# Substitutions at a minibinder interface

The target was a gamma-butyrobetaine hydroxylase-like N-terminal domain-containing protein from Burkholderiaceae.

Target sequence: MNVPDSVAIDAVSGTLSMRWPDGSAAQLPSAGLRAACLCAGCRKLKLDGLWSLSRADVKLLDARPTGYGLQLVFDDGHERGIFPWVYLERMAKGELD

Starting binder: GEIVNIDWDYDKEIGLFYLRFNFLDGTSIEFTLLVEEDPDDYLSDIPVVVEDKDFNVIREATKKEKERLRKIAIDLLKKLKELIKNQ

Folding the sequences together gives this model.
């Protein structure tokens, strides 16, 4: 796993900022992260064609490290999603649609 | 709880297996497993929750539940990785 050596949230924008040991860095917008949630509920809604963003201005409130990624907490009350480090890295590189 | 079935799904783009244990009482527990990593390196340090049929979190899984299901999940991951190689 390629684990960031720093993770921070900009409290005003809700942007997740990450930096890796090789010096690479990324900033991921809160709404993009909310839309990318892989929790069972979000995956089910997406498969059924029923998923929608709770609010265009949804903000990331917290990022809690786990064994394989970050549990992300959003101001719409959604906190179930754990974003694996491999997923965060690919989003940062623009390799996932 | 008594396991009534186990569902799985594979996300090839990210390299993730989703493994869902469904119990007799209608609750379930899901594990997300990394294809490219040894589960012994991460699985003990991830939160595991019990969900209802609508995927609402009811509670955290107990230590006993996590230990039992972790062993089953690791064995199933080995079999599932072989299954997708043959496709």
């Amino acid at each position: 796993m390629n684990v960031p050596d720093s993770v921070a949230i900009d409290a005003v924008s809700g942007t997740l900022s990450m930096r890796w040991p090789d010096g690479s860095a990324a900033q991921l917008p809160s709404a993009g992260l909310r839309a990318a949630c892989l929790c069972a509920g979000c995956r089910k809604l997406k498969l059924d064609g029923l998923w929608s963003l709770s609010r265009a201005d949804v903000k990331l409130l917290d990022a809690r490290p786990t064994g394989y990624g970050l549990q992300l907490v959003f101001d719409d009350g959604h906190e179930r999603g754990i974003f694996p480090w491999v997923y965060l890295e690919r989003m940062a590189k623009g390799e996932l649609d | 709880g008594e396991i009534v079935n186990i569902d799985w799904d594979y996300d090839k783009e990210i390299g993730l297996f989703y493994l869902r244990f469904n119990f007799l009482d209608g609750t379930s527990i899901e594990f997300t497993l990394l294809v490219e990593e040894d589960p012994d390196d991460y699985l003990s340090d991830i939160p595991v929750v019990v969900e209802d049929k609508d995927f609402n979190v009811i509670r955290e899984a107990t230590k006993k539940e996590k230990e039992r299901l972790r062993k089953i999940a690791i064995d199933l991951l080995k079999k599932l990785k072989e299954l997708i190689k043959n496709q």

All structures and effects on binding described here were predicted by computation, and none was measured at the bench.

## The third strand, first helix and loops

The first step made E30Q/Y42L in the starting binder, our initial template. Binder Glu30 formed a salt bridge with target Arg43, and binder Tyr42 lay against target Gly67 and Tyr68. The pair severely impaired predicted binding. No reliable pose emerged, so the lost charge and the lost ring both remained suspects.

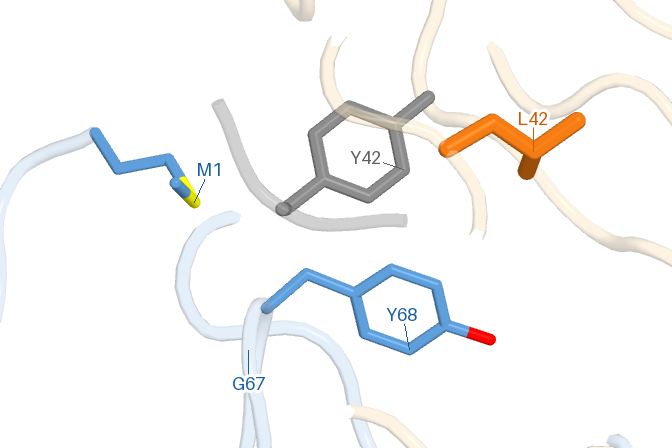
Y42L, overlaid on the template's pose, near target Met1, Gly67 and Tyr68, with the old side chain gray, the new one orange and target residues blue. These views use one predicted model apiece and draw its polar contacts as dashes; the text goes by what most predictions agree on, which may be fewer bonds.

L34E replaced a third-strand leucine that touched target Met1 and Tyr68. The variant was predicted to bind less avidly than the template. Its placement was uncertain, but a carboxylate probably paid to shed water beside those largely nonpolar side chains.

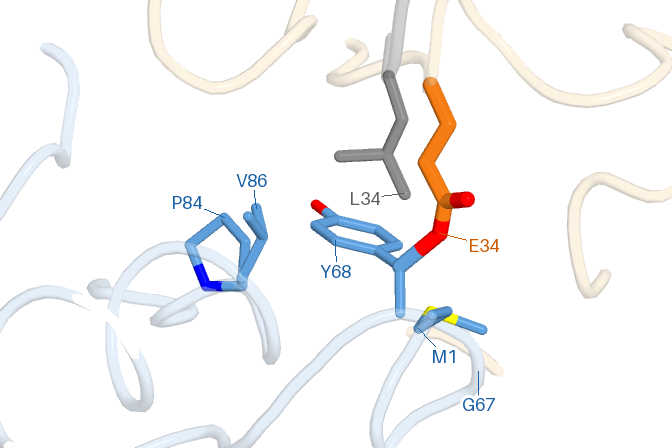
L34E beside target Met1, Tyr68, Pro84 and Val86.

In E37F/D45H/F55I, the outgoing Glu37 and Asp45 had hydrogen-bonded to the target backbone at Met1 and Gly67 respectively, while binder Phe55 covered target Ala40, Gly41 and Lys44. The change seemed to hurt badly in the prediction. Without a dependable complex, no one substitution could be blamed.

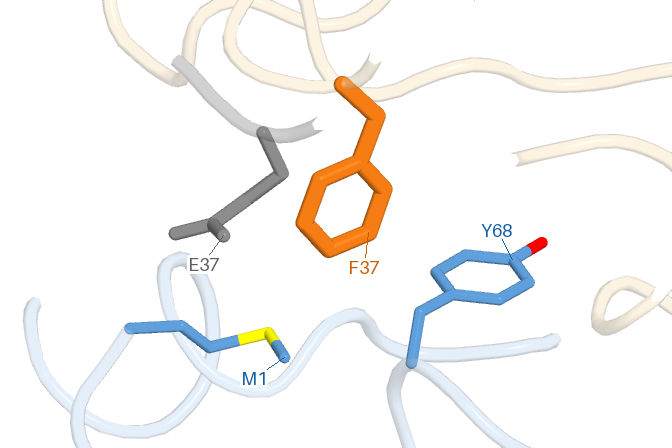
E37F beside target Met1 and Tyr68.

E13R/I14R/P47G altered three loop residues. Binder Glu13 contacted target Arg90 and Leu96, Ile14 sat against target Leu38 and Tyr87, and Pro47 met target Thr66 and Ile82. This form was predicted to grip far less tightly, and its position was unresolved. Added positive charge near target Arg90, or a looser loop, may have contributed.

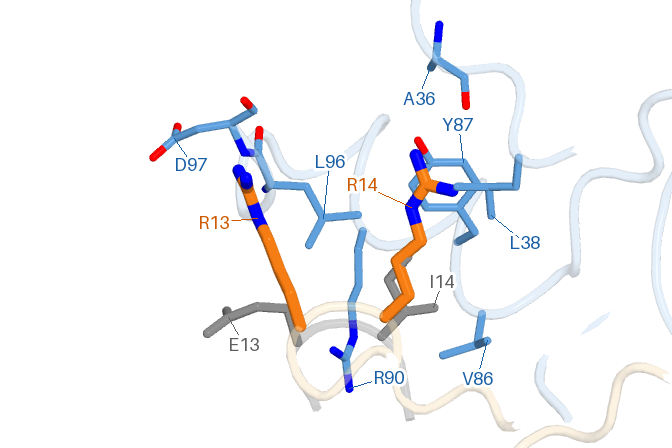
E13R/I14R, overlaid on the template's pose, near target Leu38, Tyr87, Arg90 and Leu96.

I14M/P47V/F55Q revisited the same isoleucine and proline, along with the binder's ring over target Ala40 and Gly41. Incorporating it was predicted to reduce affinity sharply. There was no trustworthy pose, perhaps because several nonpolar contacts had been disturbed at once.

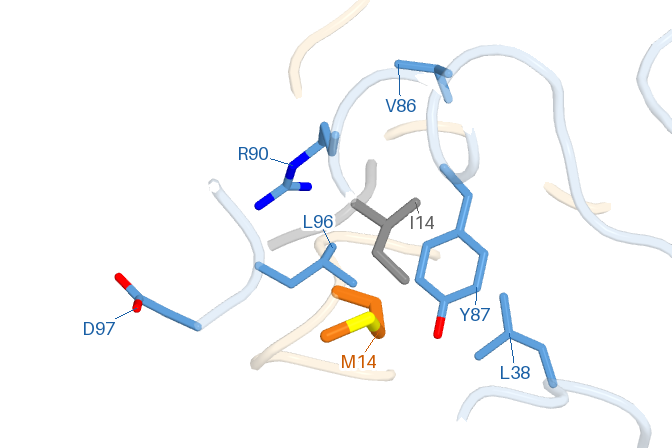
I14M among target Leu38, Tyr87, Arg90 and Leu96.

E37L/Y42E/I46D changed binder Glu37, beside target Met1, and binder Tyr42 and Ile46, which both leaned on target Tyr68. The combination was unfavorable for modelled binding. Binder Leu37 only grazed target Met1, and Glu42 found no lasting partner. Binder Asp46 stayed against target Tyr68 and hydrogen-bonded to the neighboring Gly67 backbone, while binder Thr32 swapped its packing against that tyrosine for a hydrogen bond. The new polar contacts apparently did not repay what was lost.

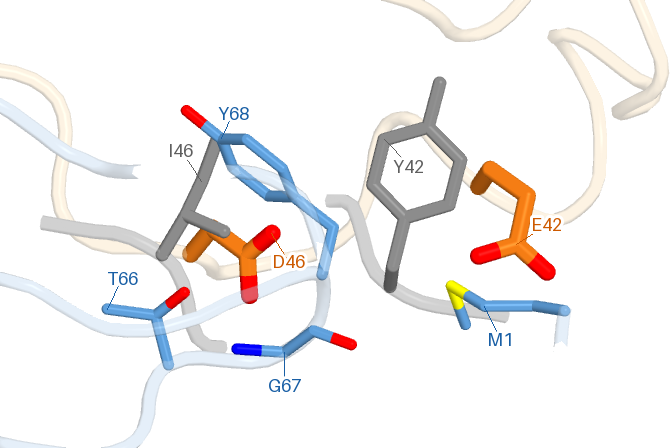
Y42E/I46D near target Met1, Thr66, Gly67 and Tyr68.

## The loop at position 55 and the wider binding face

F55Y added a hydroxyl to the binder ring resting on target Ala40, Gly41 and Lys44. The substitution improved predicted binding and was carried forward as the new template. Tyr55 kept that packing and gained a hydrogen bond, involving backbone, with target Arg80. Elsewhere, binder Thr32 gained a backbone hydrogen bond to target Tyr68, and binder Arg20 no longer sat close to the like charge of target Arg43. Tyrosine probably suited the site because a flat ring can lie close against small helical residues while leaving scope for polar contact.

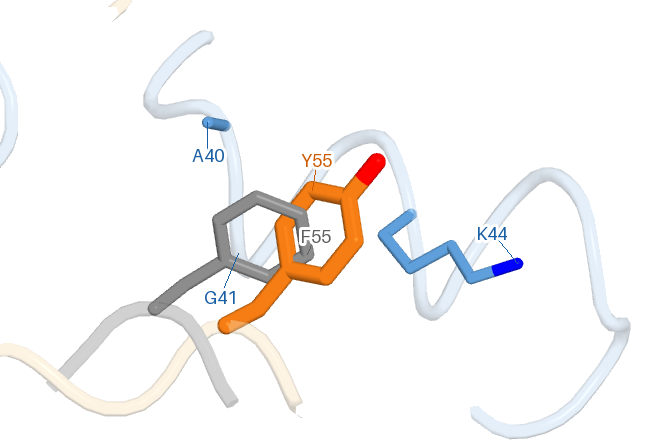
F55Y against target Ala40, Gly41 and Lys44.

Next came I14E/T32I/L34I. In this template, binder Ile14 touched target Tyr87 and Leu96, Thr32 met target Tyr68, and Leu34 lay among target Met1, Tyr68 and Pro84. The variant was expected to bind far less avidly than the template and could not be placed reliably. Charging the nonpolar contact at binder position 14 was one plausible cause.

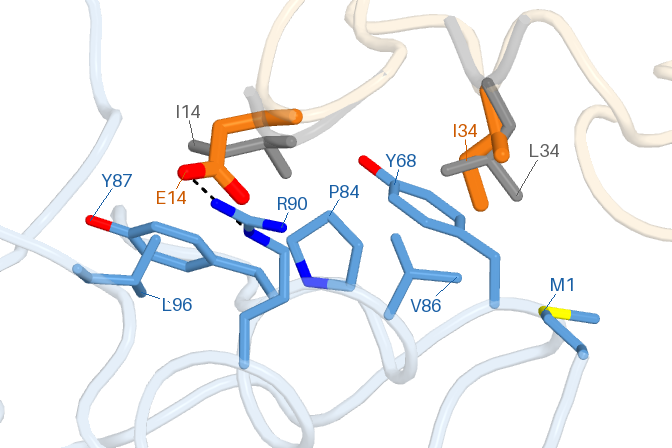
I14E/L34I near target Tyr68, Pro84, Tyr87 and Leu96.

E13G/Y42W replaced binder Glu13, which made a backbone hydrogen bond to target Arg90 and sat near target Asp97, and enlarged the binder ring on target Gly67 and Tyr68. The change appeared to hurt computed binding greatly. No convincing pose was available to distinguish a floppier loop from an oversized ring.

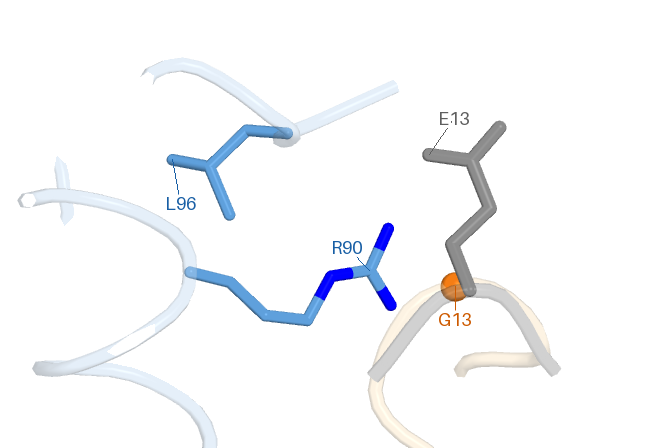
E13G beside target Arg90 and Leu96.

## Around target Arg43

E30D/Y55Q shortened the binder acid that paired with target Arg43 and removed the binder ring from target Ala40, Gly41 and Lys44. This form was modelled as gripping much less tightly, with no settled arrangement. Aspartate may have lacked the reach, and glutamine offered no comparable flat face, but the effects were not separated.

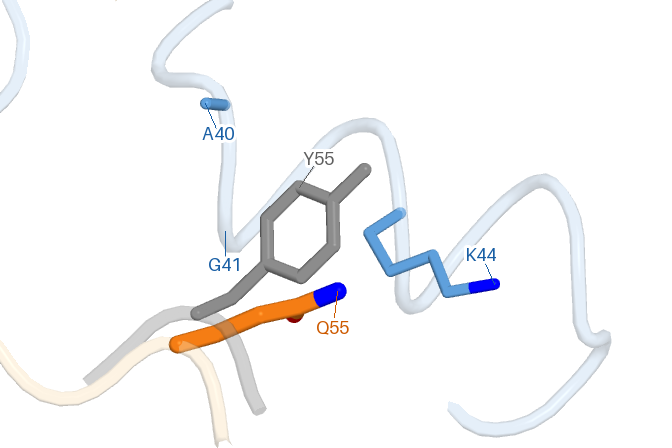
Y55Q, overlaid on the template's pose, by target Ala40, Gly41 and Lys44.

Y18F/V57P changed binder Tyr18, which lay along target Arg43, and binder Val57, which touched target Arg80. Introducing the pair greatly reduced predicted affinity. Both new residues kept those contacts, although binder Asp45 lost its backbone hydrogen bond with target Gly67 and binder Glu13 was no longer near target Asp97. The local contacts did not explain so large a loss.

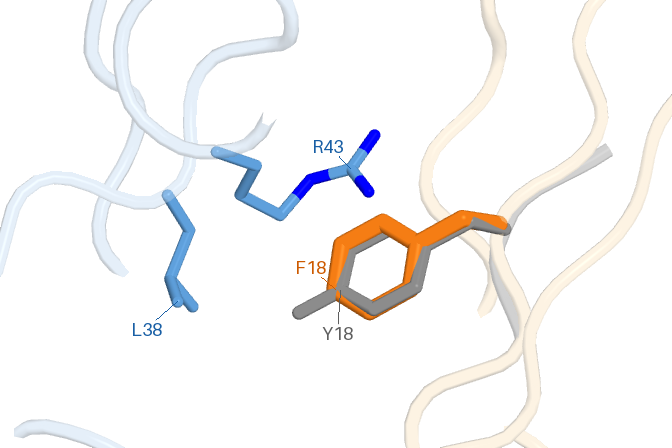
Y18F beside target Leu38 and Arg43.

Y18F/E30Q altered both the binder ring against target Arg43 and the binder acid bridging to it. The pair was strongly unfavorable for predicted binding. Phe18 touched target Leu38 and Arg43, while Gln30 stayed against target Ala40 without the salt bridge. Binder Asp9 paired with the arginine instead, and binder Asp45 again lost its backbone bond. A bridge from elsewhere was apparently no replacement for the one from Glu30.

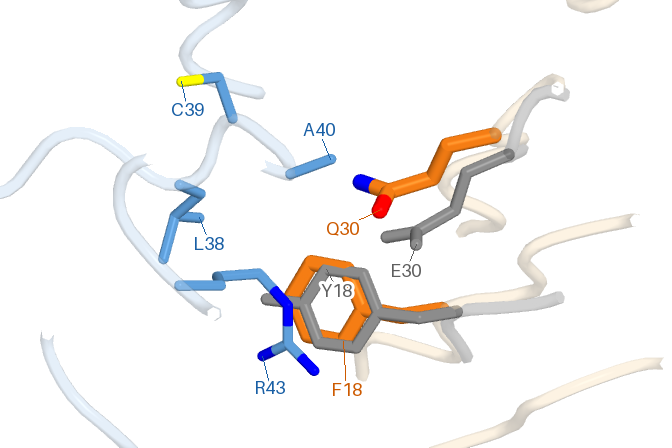
Y18F/E30Q near target Leu38, Ala40 and Arg43.

I14L/T32S/L34G reshaped the binder side chain on target Tyr87 and Leu96 and trimmed the two strand residues facing target Tyr68. It severely impaired modelled binding and left the pose in doubt. Serine and glycine offered little surface for packing, and glycine may also have weakened the strand.

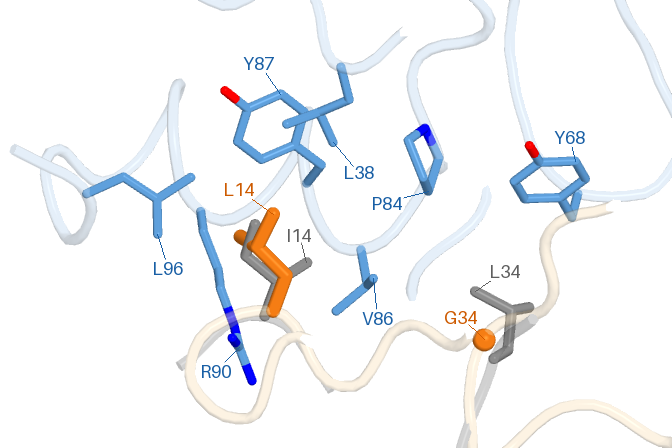
I14L/L34G near target Tyr68, Pro84, Tyr87 and Leu96.

E30N/V57D neutralized the binder acid facing target Arg43 and put an acid in place of the valine on target Arg80. The variant was predicted to bind much less avidly than the template. Asp57 did form a salt bridge with target Arg80, but Asn30 retained only its contact with target Ala40. Binder Asp45 lost its bond to target Gly67, and binder Pro47 came off target Ile82. The new ion pair seemed unable to cover those losses.

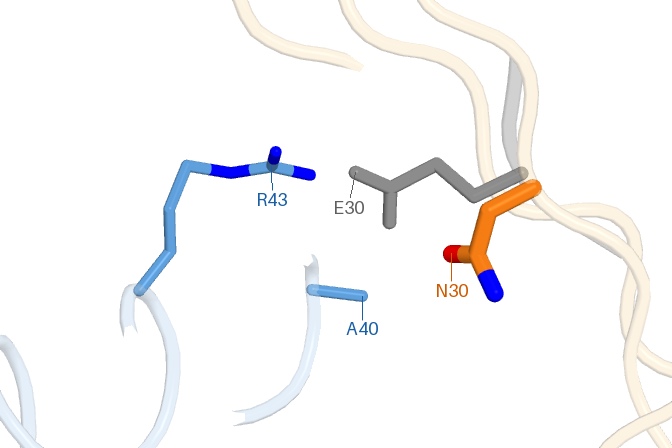
E30N beside target Ala40 and Arg43.

Y18L/P47W/Y55D replaced the binder rings on target Arg43 and on target Ala40, Gly41 and Lys44, plus the proline against target Ile82. The change seemed very damaging in the model, which gave no credible complex. Lost aromatic packing and the bulk of tryptophan were both possible reasons.

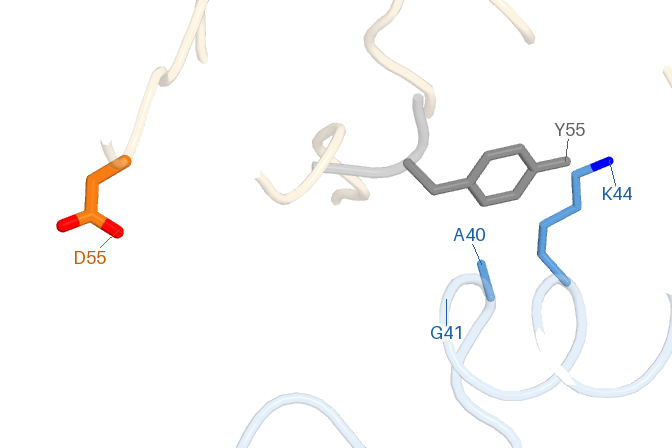
Y55D, overlaid on the template's pose, by target Ala40, Gly41 and Lys44.

E30R alone reversed the charge of the binder residue that touched target Ala40 and paired with target Arg43. This form was predicted to grip far less tightly. Although its pose was unreliable, the natural reading was that repulsion had replaced attraction. Every variant with glutamine, aspartate or asparagine here had also fared badly, albeit alongside other substitutions, suggesting that both charge and reach mattered.

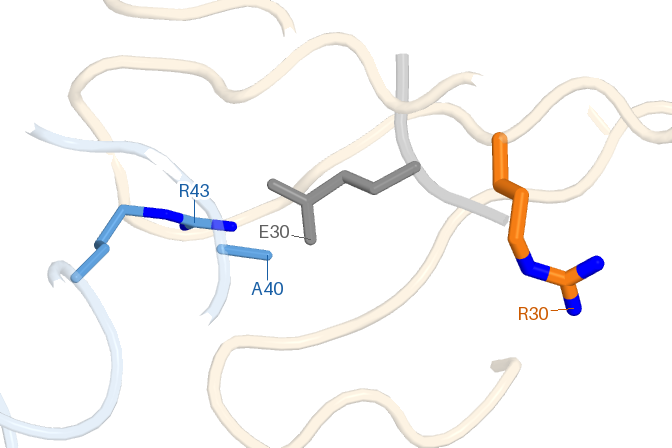
E30R beside target Ala40 and Arg43.

## The sheet facing target Arg43, Tyr68 and Pro84

D9E/T32M lengthened binder Asp9, which had no consistent target contact, and replaced binder Thr32, which lay against target Tyr68 and made a backbone hydrogen bond to it. Incorporating the pair boosted predicted affinity, and both joined the template. Glu9 formed a salt bridge with target Arg43. Met32 kept the backbone bond and spread across target Leu38, Tyr68, Ile82 and Pro84, while binder Glu13 gained a salt bridge with target Arg90. Extra reach plausibly helped at either site, though neither substitution was tested alone.

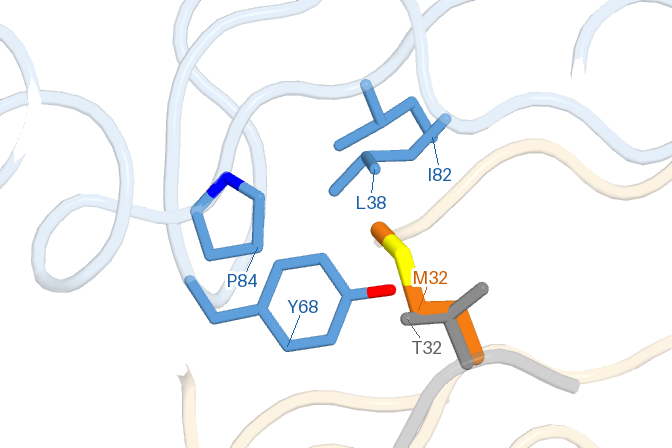
T32M among target Leu38, Tyr68, Ile82 and Pro84.

Y18F, now by itself, removed the hydroxyl from the binder ring on target Arg43. It was about neutral for predicted binding, and the template kept tyrosine. Phe18 still lay on the arginine and also touched target Leu38, so the hydroxyl looked dispensable. That cast suspicion on V57P and E30Q in the earlier pairs, although those were made on a different template.

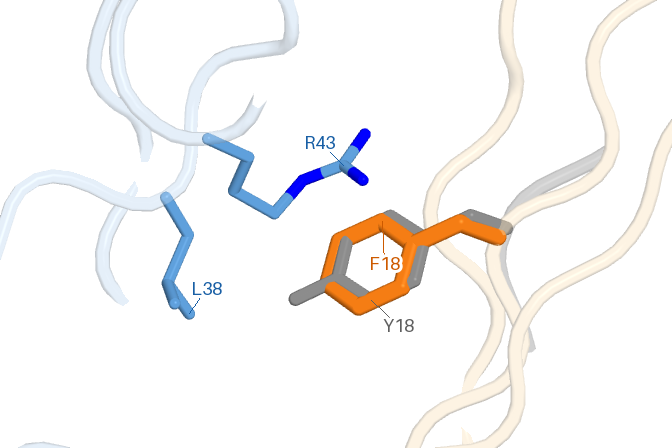
Y18F with target Leu38 and Arg43.

E13K/L34V/E37Y changed binder Glu13, now paired with target Arg90, Leu34, on target Met1 and Tyr68, and Glu37, on target Met1. The set improved predicted binding and became the template. Lys13 kept the backbone hydrogen bond to target Arg90 and made its salt bridge with target Asp97 instead. Val34 sat against target Tyr68 and Pro84, and Tyr37 covered target Met1, Tyr68 and Val86, hydrogen-bonding to that valine's backbone. Binder Tyr42 also reached target Met1, while binder Leu16 left target Pro84. Broader packing and the new ion pair may both have helped, but their shares were unknown.

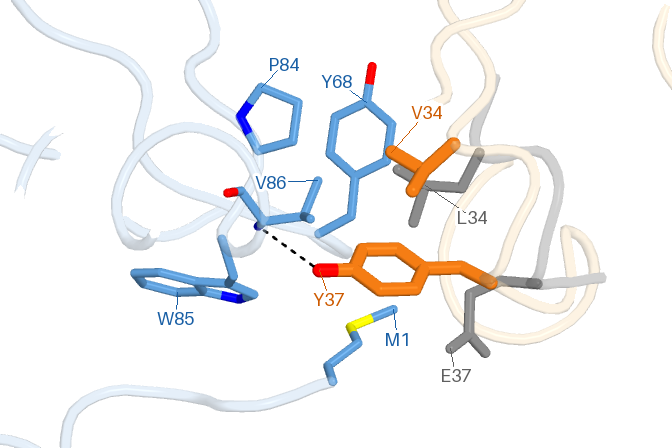
L34V/E37Y among target Met1, Tyr68, Pro84 and Val86.

## The whole interface

The best design carried D9E/E13K/T32M/L34V/E37Y/F55Y. It was predicted to bind far better than the starting binder, through a confidently modelled interface.

Final binder: GEIVNIDWEYDKKIGLFYLRFNFLDGTSIEFMLVVEYDPDDYLSDIPVVVEDKDYNVIREATKKEKERLRKIAIDLLKKLKELIKNQ

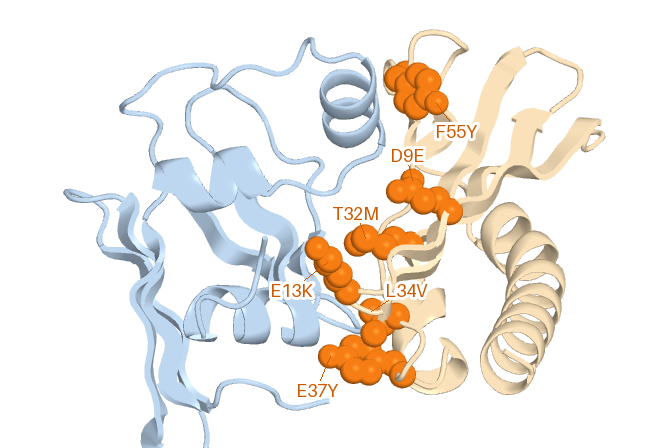
The final complex, with the target pale blue, the binder pale orange and side chains that differ from the start as orange spheres.

Around target Arg43, the predictions favored glutamate at binder position 30 and an aromatic ring, either tyrosine or phenylalanine, at 18. A second glutamate at 9 was part of an improving pair. Over target Ala40, Gly41 and Lys44 they favored a ring at binder position 55, with tyrosine ahead of phenylalanine, the only gain traced to a single substitution.

Around target Tyr68 and Pro84, they favored nonpolar and aromatic cover, supplied by binder Met32, Val34, Tyr37, Tyr42 and Ile46. The best design also kept nonpolar contacts through binder Ile14, Pro47 and Val57, and paired binder Lys13 with target Asp97 and binder Glu51 with target Arg80.

The predictions argued most directly against arginine at binder position 30 and glutamate at 34. Less certainly, since the substitutions came in groups, they disfavored shortening or neutralizing binder Glu30, removing the ring at 55, charging positions 14, 42 or 46, and replacing Pro47 or Val57. New hydrogen bonds and salt bridges accompanied predicted gains when the Glu30 bridge and the main nonpolar packing were preserved.